# Mutating a nanobody against a DUF1330 protein

The surface covered by this nanobody was a patch of strands and loops, where hydrophobic side chains lay beside acidic ones and exposed backbone. It belonged to a DUF1330 domain-containing protein from an Acidimicrobiales bacterium. All structures and binding outcomes here were computed from modelled interfaces, and none was measured.

Target sequence: MSTHVLVRYEIIDESAYQRYLELAGPTLAPHGGSLVAKGTETHHFEGGDSLSNFALLEFPNPDAAKAWYASDSYAEAKNARNGAGMMTLSIVES

Starting nanobody: QVQLQESGGGLVQAGGSLRLSCAASGSDSPIVWAGWYRQAPGKQREFVAISSVRSTEYAGSVKGRFTISRDNAKNTVYLQMNSLEPEDTAVYYCNVYIARQNYWGQGTQVTVSA

In silico complex, binder last:
């Protein structure tokens, strides 16, 4: 059984976003997390919003995902993310 | 197609105020979010302020002194800069998300003299 975090985002400042990724990427493994998919919307059949990119993260359980999000190491990455883009993150059930 | 026109920069003494404007033209779509960024000589571009439907955020160095606002009827975003300090000297760029794309202005110089 695994837990997923759906990340939806749009990049505003590419270089600042790369710094966020450099800080955020290493924060996953200590909590059992990994990136399992990512993509960009290329065509809209219906609906949509302003967040055209997604990343799907996987964790062993919801508590691991919550601990990752609340961790000091991810908090550092969140500070670097300020102004780099717009983002939503949520635990999703499948 | 979408064009951004920035204005309002210039030379001001420390403690003074300036109001930057950034008007988006060439689209009937509303601005979804907009922000201001700045780049001082020899430094990386840094975030100043952003306004979206969900939130307004400021860099710590400008909070309480700068205010971002929008006029949706004119598709224009503003940055009111009060209590300016020499450290605020930079080229200021607006960023506007409109019609599913990000657009950057050409930059406007703000110079704050001691």
């Amino acid at each position: 059984m695994s837990t997923h975090v759906l990340v939806r985002y749009e990049i505003i400042d590419e270089s600042a976003y790369q710094r966020y990724l450099e800080l955020a990427g290493p924060t996953l493994a200590p909590h059992g997390g990994s990136l399992v998919a990512k993509g960009t919307e290329t065509h809209h059949f219906e609906g949509g919003d302003s967040l055209s990119n997604f990343a799907l993260l996987e964790f062993p359980n919801p508590d691991a995902a919550k601990a990752w999000y609340a961790s000091d190491s991810y908090a550092e990455a969140k500070n670097a993310r300020n102004g780099a883009g717009m983002m939503t993150l949520s635990i999703v059930e499948s | 197609q979408v064009q951004l026109q920035e204005s309002g920069g210039g030379l001001v003494q420390a403690g003074g105020s300036l109001r930057l404007s950034c008007a988006a033209s060439g689209s009937d779509s509303p601005i979804v979010w907009a922000g201001w960024y700045r780049q001082a000589p020899g430094k990386q571009r840094e975030f100043v302020a952003i306004s979206s439907v969900r939130s307004t955020e400021y860099a710590g160095s400008v909070k309480g002194r700068f205010t971002i606002s929008r006029d949706n009827a004119k598709n224009t975003v503003y940055l009111q800069m009060n209590s300016l300090e020499p450290e605020d000297t930079a080229v200021y760029y607006c960023n506007v998300y409109i019609a599913r794309q990000n657009y950057w202005g050409q930059g406007t110089q703000v110079t704050v003299s001691a």

Residues are numbered sequentially along each chain, without an antibody numbering scheme. Every mutation was in the nanobody, and each design was built on and compared with the incumbent, the best design so far.

## Design 1: Trp33 to Ile, Ser52 to Met

Trp33, in CDR1, lay against the target's Glu10, Ile12, Ser50, Leu51 and Met86, while Ser52, in CDR2, grazed Met86. Swapping in Ile and Met was predicted to leave a weaker binder. No reliable pose emerged, perhaps because isoleucine could not span the surface covered by tryptophan.

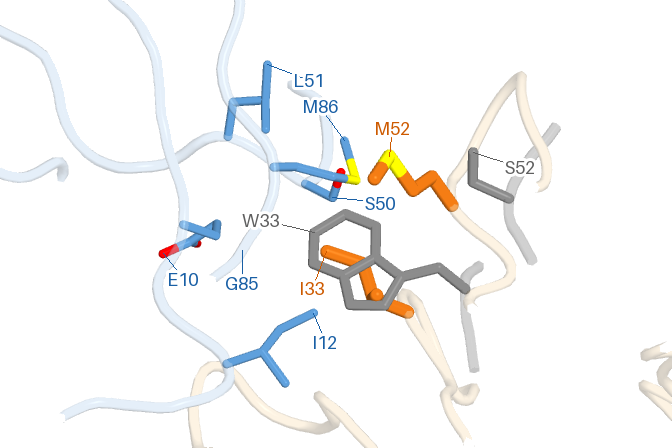
Trp33 to Ile and Ser52 to Met near the target's Ile12, Ser50 and Met86, with old side chains gray, new ones orange and target residues blue. Here and below, any dashes link polar atoms that lie close in one sampled model; a bond that most other predictions lack is treated as absent in the text.

## Design 2: Arg100 to Tyr, Asn102 to Glu

In CDR3, Arg100 rested on the target's His44 and hydrogen-bonded to it and to the backbone of Gly47 and Asp49. Asn102 bonded to the target's Ile11 backbone. The substitutions reduced predicted affinity and left the pose uncertain. Both removed hydrogen-bond donors, and glutamate may have suited this acidic neighbourhood poorly.

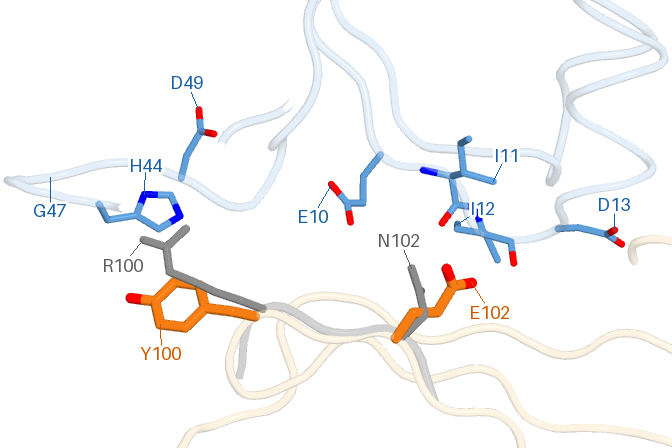
Arg100 to Tyr and Asn102 to Glu, laid onto the earlier pose, near the target's Ile11, His44 and Asp49.

## Design 3: Trp33 to Phe, Ser52 to Val, Tyr97 to His

Alongside Trp33 and Ser52, this design changed Tyr97 in CDR3, which leaned on the target's Glu10 and Ser50 and bonded to the Ser50 backbone. The mutations compromised modelled affinity, with no dependable pose. Phenylalanine's smaller ring may have been insufficient, but the three effects could not be separated.

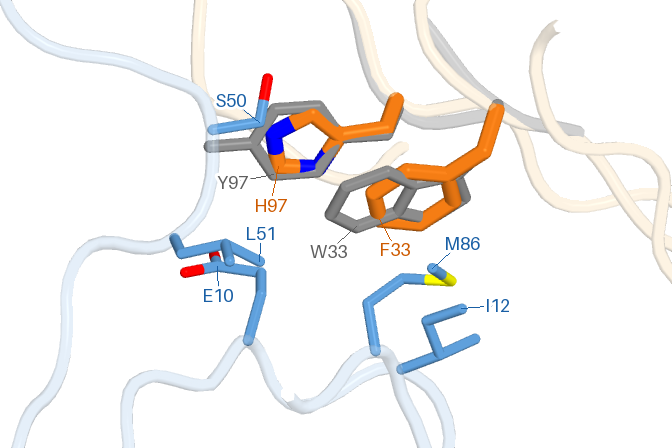
Trp33 to Phe and Tyr97 to His near the target's Glu10, Ile12 and Ser50.

## Design 4: Tyr97 to Phe, Arg100 to Asn, Asn102 to Ala

These CDR3 residues supplied hydrogen bonds to the target's Ser50, His44, Gly47, Asp49 and Ile11. In the prediction, replacing them appeared to impair binding. The complex was poorly defined, plausibly because Phe and Ala have no polar groups and Asn lacks arginine's reach.

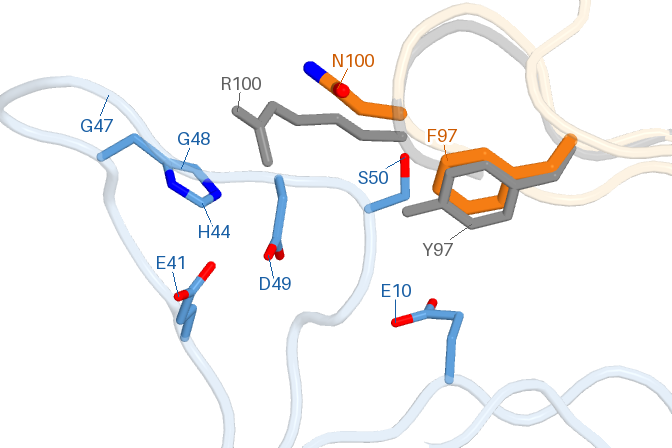
Arg100 to Asn and Tyr97 to Phe, laid onto the earlier pose, near the target's Glu10, His44 and Ser50.

## Design 5: Ile50 to Val, Tyr58 to Asn, Arg100 to Phe

In CDR2, Ile50 brushed the target's Ile12 and Met86, and Tyr58 brushed its Asn82. Arg100 held the target's Gly47 and Asp49 backbone. The changes hurt predicted binding and yielded no trustworthy pose. Phenylalanine's inability to donate hydrogen bonds was one possible cause.

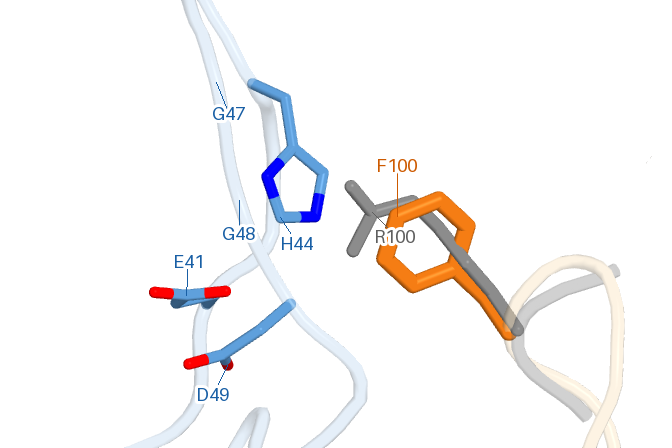
Arg100 to Phe near the target's His44, Gly47 and Asp49.

## Design 6: Ile50 to Tyr, Tyr97 to Arg, Arg100 to Tyr

Ile50 sat at the edge of the target's Ile12 and Met86, Tyr97 against Glu10 and Ser50, and Arg100 against His44. Swapping in these residues was expected to give a weaker binder. Its placement was unresolved, so an arginine near the target's Glu10 apparently did not offset the other changes.

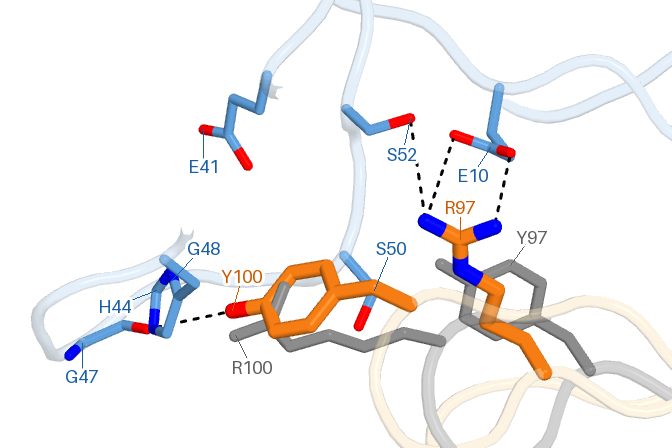
Arg100 to Tyr and Tyr97 to Arg near the target's Glu10, His44 and Ser50.

## Design 7: Val32 to Leu, Ser52 to Asn

Val32, in CDR1, made glancing contact with the target's Ser50, as Ser52 did with Met86. The substitutions lowered computed affinity and gave no reliable pose. Such light contacts did not explain the loss.

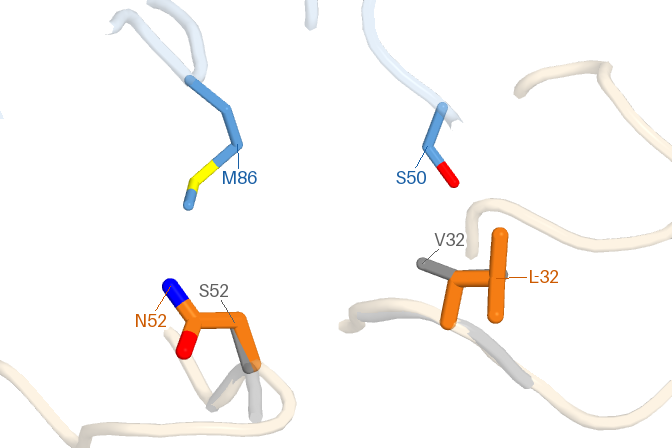
Val32 to Leu and Ser52 to Asn, laid onto the earlier pose, near the target's Ser50 and Met86.

## Design 8: Val32 to Ile, Trp33 to Arg

Val32 skimmed the target's Ser50, and Trp33 covered the patch around Ile12, Leu51 and Met86. The mutations compromised predicted affinity, leaving the binding mode unclear. A flexible, charged arginine was probably a poor cover for those hydrophobic residues.

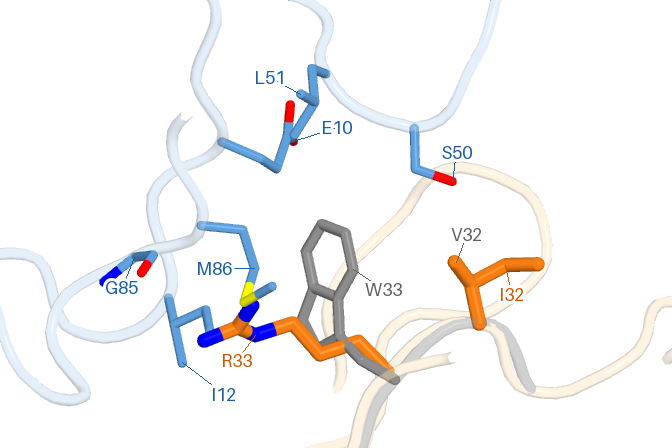
Trp33 to Arg and Val32 to Ile, laid onto the earlier pose, near the target's Ile12, Ser50 and Met86.

## Design 9: Val32 to His, Trp33 to Ser, Tyr97 to Ala

All three original residues met the target's Ser50, and both aromatics also met its Glu10. Their replacement appeared to impair modelled binding. No convincing pose remained, probably because losing two large rings removed much of the contact surface.

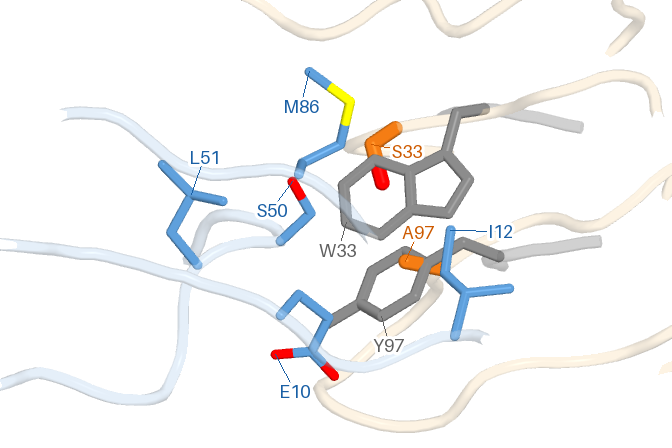
Trp33 to Ser and Tyr97 to Ala near the target's Glu10, Ile12 and Ser50.

## Design 10: Arg100 to His, Asn102 to Val

Arg100 and Asn102 tied CDR3 to the target's backbone at Gly47, Asp49 and Ile11. The changes were predicted to hurt binding, and the pose was uncertain. Histidine may have been too short for those bonds, and valine's side chain cannot form any. The starting nanobody remained the incumbent.

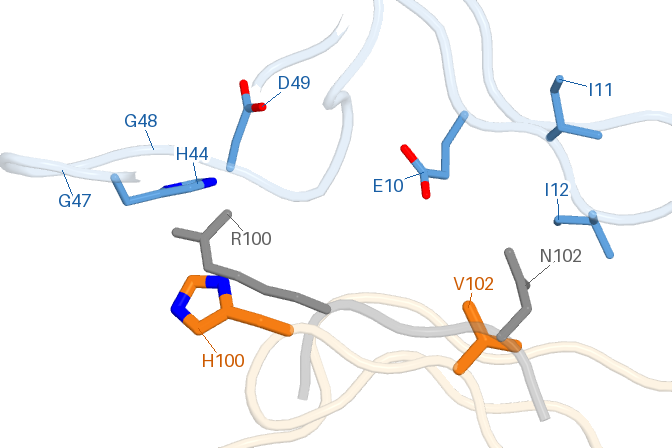
Arg100 to His and Asn102 to Val near the target's Ile11, His44 and Gly47.

## Design 11: Val53 to Asp, Tyr97 to His

Val53, in CDR2, had no persistent target contact, whereas Tyr97 lay against the target's Glu10 and Ser50 and bonded to the Ser50 backbone. Swapping in Asp and His was predicted to make a stronger binder, which became the incumbent.

His97 kept both neighbours but now bonded to the side chain of the target's Ser50. Asp53 made no lasting contact. A compact polar ring may suit this polar spot, although neither mutation was tested alone. The same histidine had appeared in design 3, suggesting that the loss there came from its companions.

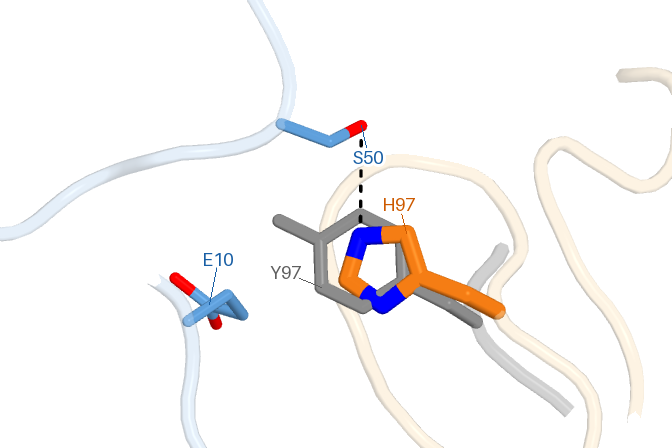
Tyr97 to His beside the target's Glu10 and Ser50.

## Design 12: Pro30 to Ser, Ser52 to Asp, Asn95 to Met

Pro30, in CDR1, had no regular contact. Ser52 grazed the target's Met86, and Asn95, in CDR3, rested on its Ile12. The substitutions enhanced predicted affinity, and all three were carried forward.

Ser30 stayed out of contact, Met95 lay against the target's Ile12, and Asp52 and the unchanged Ile50 both settled onto its Met86. Methionine is a natural hydrophobic partner for isoleucine, so closer packing was a plausible source of the shared gain.

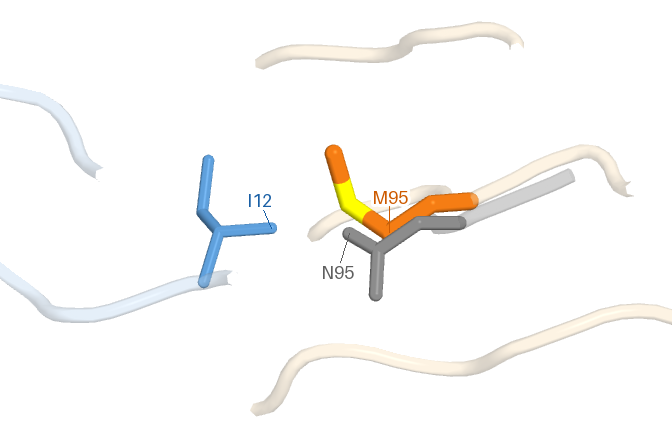
Asn95 to Met beside the target's Ile12.

## Design 13: Val32 to Asp, Arg100 to Tyr

Val32 still skimmed the target's Ser50, and Arg100 still bonded to His44, Gly47 and Asp49. The mutations severely compromised computed affinity, and no reliable pose was found. Losing a positive charge while adding a negative one may have been costly near the target's acidic loop.

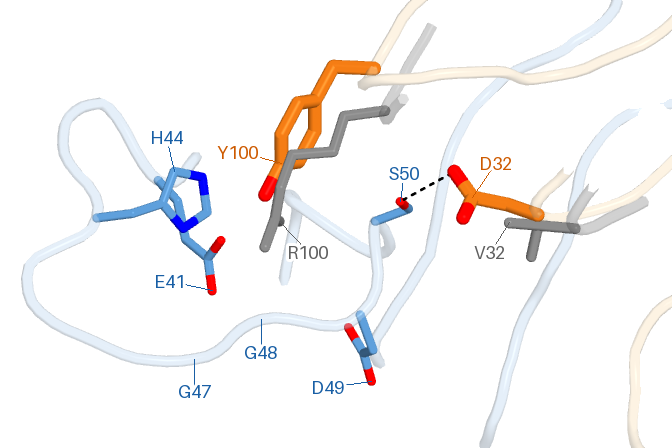
Arg100 to Tyr and Val32 to Asp near the target's His44, Asp49 and Ser50.

## Design 14: Val32 to Ala, Ser55 to Ile, His97 to Tyr

Val32 brushed the target's Ser50, His97 hydrogen-bonded to it, and Ser55, in CDR2, had no consistent partner. The replacements appeared to impair predicted binding greatly, leaving the pose undefined. Giving up the histidine's bond may have contributed, though tyrosine had supported a pose in the starting design.

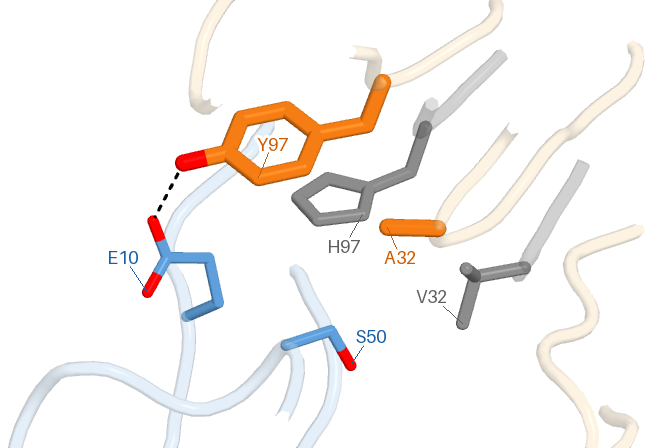
His97 to Tyr and Val32 to Ala near the target's Glu10 and Ser50.

## Design 15: Met95 to Asn, His97 to Trp, Arg100 to Gly

Met95 met the target's Ile12, His97 its Glu10 and Ser50, and Arg100 the region around His44. The changes badly hurt modelled binding, with no credible pose. Tryptophan may have crowded its site while the other two replacements stripped away contacts.

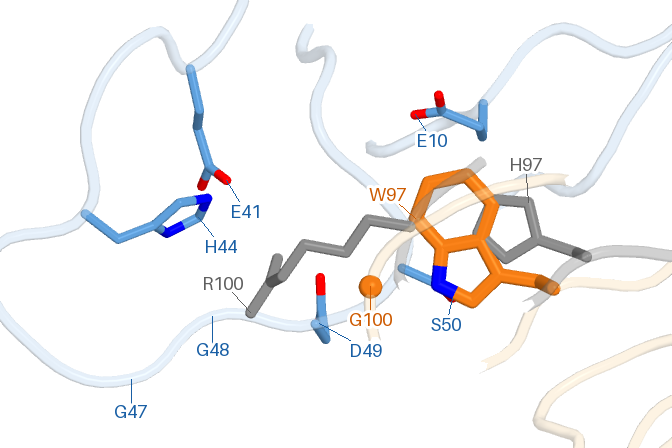
Arg100 to Gly and His97 to Trp near the target's Glu10, His44 and Ser50.

## Design 16: Asp52 to Ser, Met95 to Asn, His97 to Tyr

Asp52 rested on the target's Met86, Met95 on Ile12, and His97 on Glu10 and Ser50. Swapping the starting residues back in was predicted to leave a much weaker binder.

Ser52 and Asn95 only grazed their target partners, and Tyr97 returned to bonding with the target's Ser50 backbone. Since Ser30 and Asp53 were still present, the earlier gains probably depended on one or more of the three reverted positions.

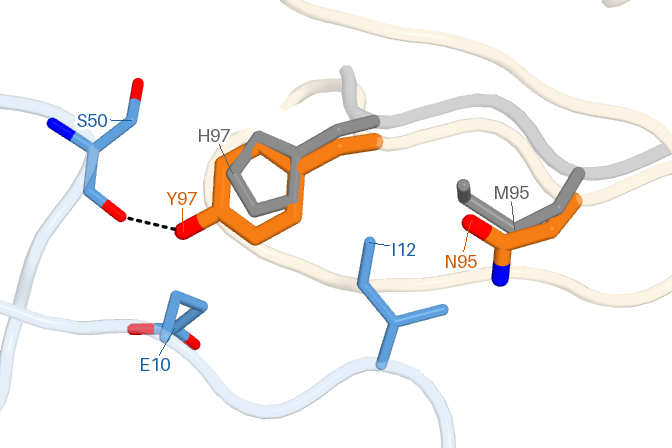
His97 to Tyr and Met95 to Asn near the target's Glu10, Ile12 and Ser50.

## Design 17: Trp33 to Val, Asp52 to Ser, His97 to Tyr

Trp33 spanned the target's central patch, flanked by Asp52 on Met86 and His97 on Glu10 and Ser50. The substitutions sharply reduced predicted affinity, and the pose became unreliable. Design 16 had kept a pose with the same two reversions, which pointed toward the missing tryptophan, although position 95 also differed.

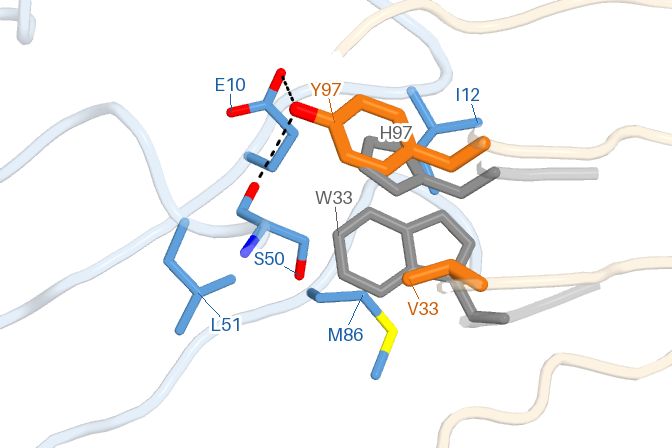
Trp33 to Val and His97 to Tyr near the target's Glu10, Ile12 and Ser50.

## Design 18: Ile31 to His, Val32 to Thr, Ser55 to Leu

Ile31, in CDR1, and Ser55 had no steady partners, and Val32 lightly touched the target's Ser50. The mutations boosted predicted affinity, and this design replaced the incumbent.

The pose shifted. His31 lay against the target's Asp49 and bonded through its own backbone to Ser50, Thr32 still grazed Ser50, and Leu55 reached Thr88. The nanobody's Trp33 and Asp52 gained hydrogen bonds to the target's Ser50, and its Ile50 closed onto Ile12. In exchange, framework Tyr37 lost its packing and hydrogen bond with the target's Gly83, and Arg45 lost a salt bridge to the target's Asp13. The added CDR1 and CDR2 contacts presumably outweighed these losses, though no single mutation could be credited.

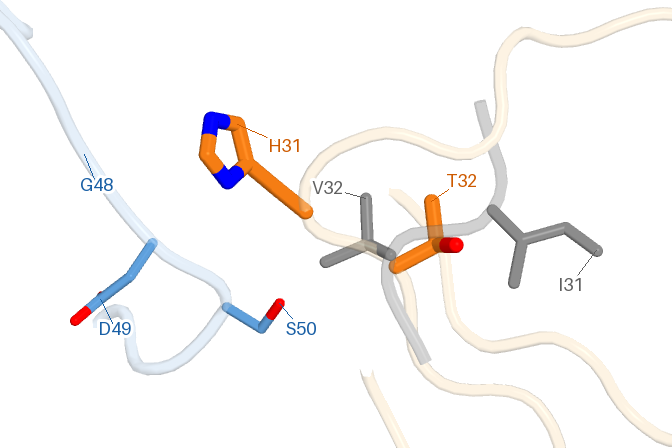
Ile31 to His and Val32 to Thr near the target's Gly48, Asp49 and Ser50, with the old binder laid onto the new pose.

## The resulting nanobody

Design 18 was the best overall, with a confidently modelled interface and far better predicted binding than the start. It carried Ser30, His31, Thr32, Asp52, Asp53, Leu55, Met95 and His97.

Final sequence: QVQLQESGGGLVQAGGSLRLSCAASGSDSSHTWAGWYRQAPGKQREFVAISDDRLTEYAGSVKGRFTISRDNAKNTVYLQMNSLEPEDTAVYYCMVHIARQNYWGQGTQVTVSA

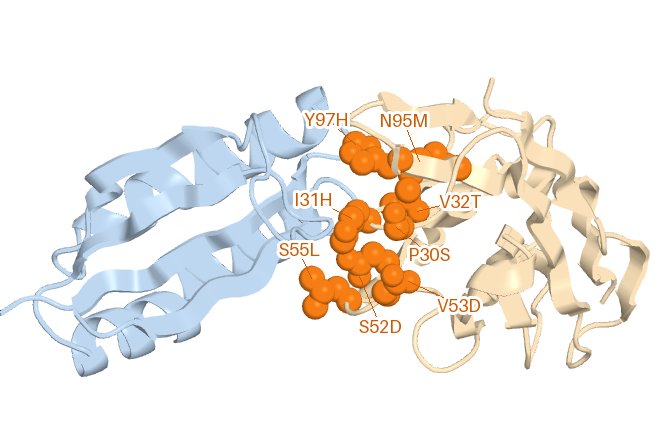
The whole final complex, with the target pale blue, the binder pale orange and side chains that differ from the start as orange spheres.

## What this target wants from a binder

The predictions favored a broad aromatic at nanobody position 33, covering the target's Glu10, Ile12, Ser50, Leu51 and Met86. Every design lacking this tryptophan fared worse, though each carried other mutations too. Hydrophobic support came from the nanobody's Ile50 on the target's Ile12 and Met86, Leu55 on Thr88, and Phe47 on Asn82 and Gly83. Met95 accompanied a gain but was not a steady contact in the final pose.

Around that core, the models favored polar partners. The nanobody's His31, Trp33 and Asp52 bonded to the target's Ser50, and its Arg54 formed a salt bridge with Asp49. In the final pose, its His97 bonded to the target's Glu10, Asn102 to the Ile12 backbone, and Glu57 and the Tyr58 backbone to Asn82.

The predictions argued against shrinking or charging position 33, returning to a larger ring at 97, or replacing Asn102. Designs that replaced Arg100 also consistently lost ground, but that arginine held no steady contact after the pose shifted, so its importance may be limited to the earlier pose.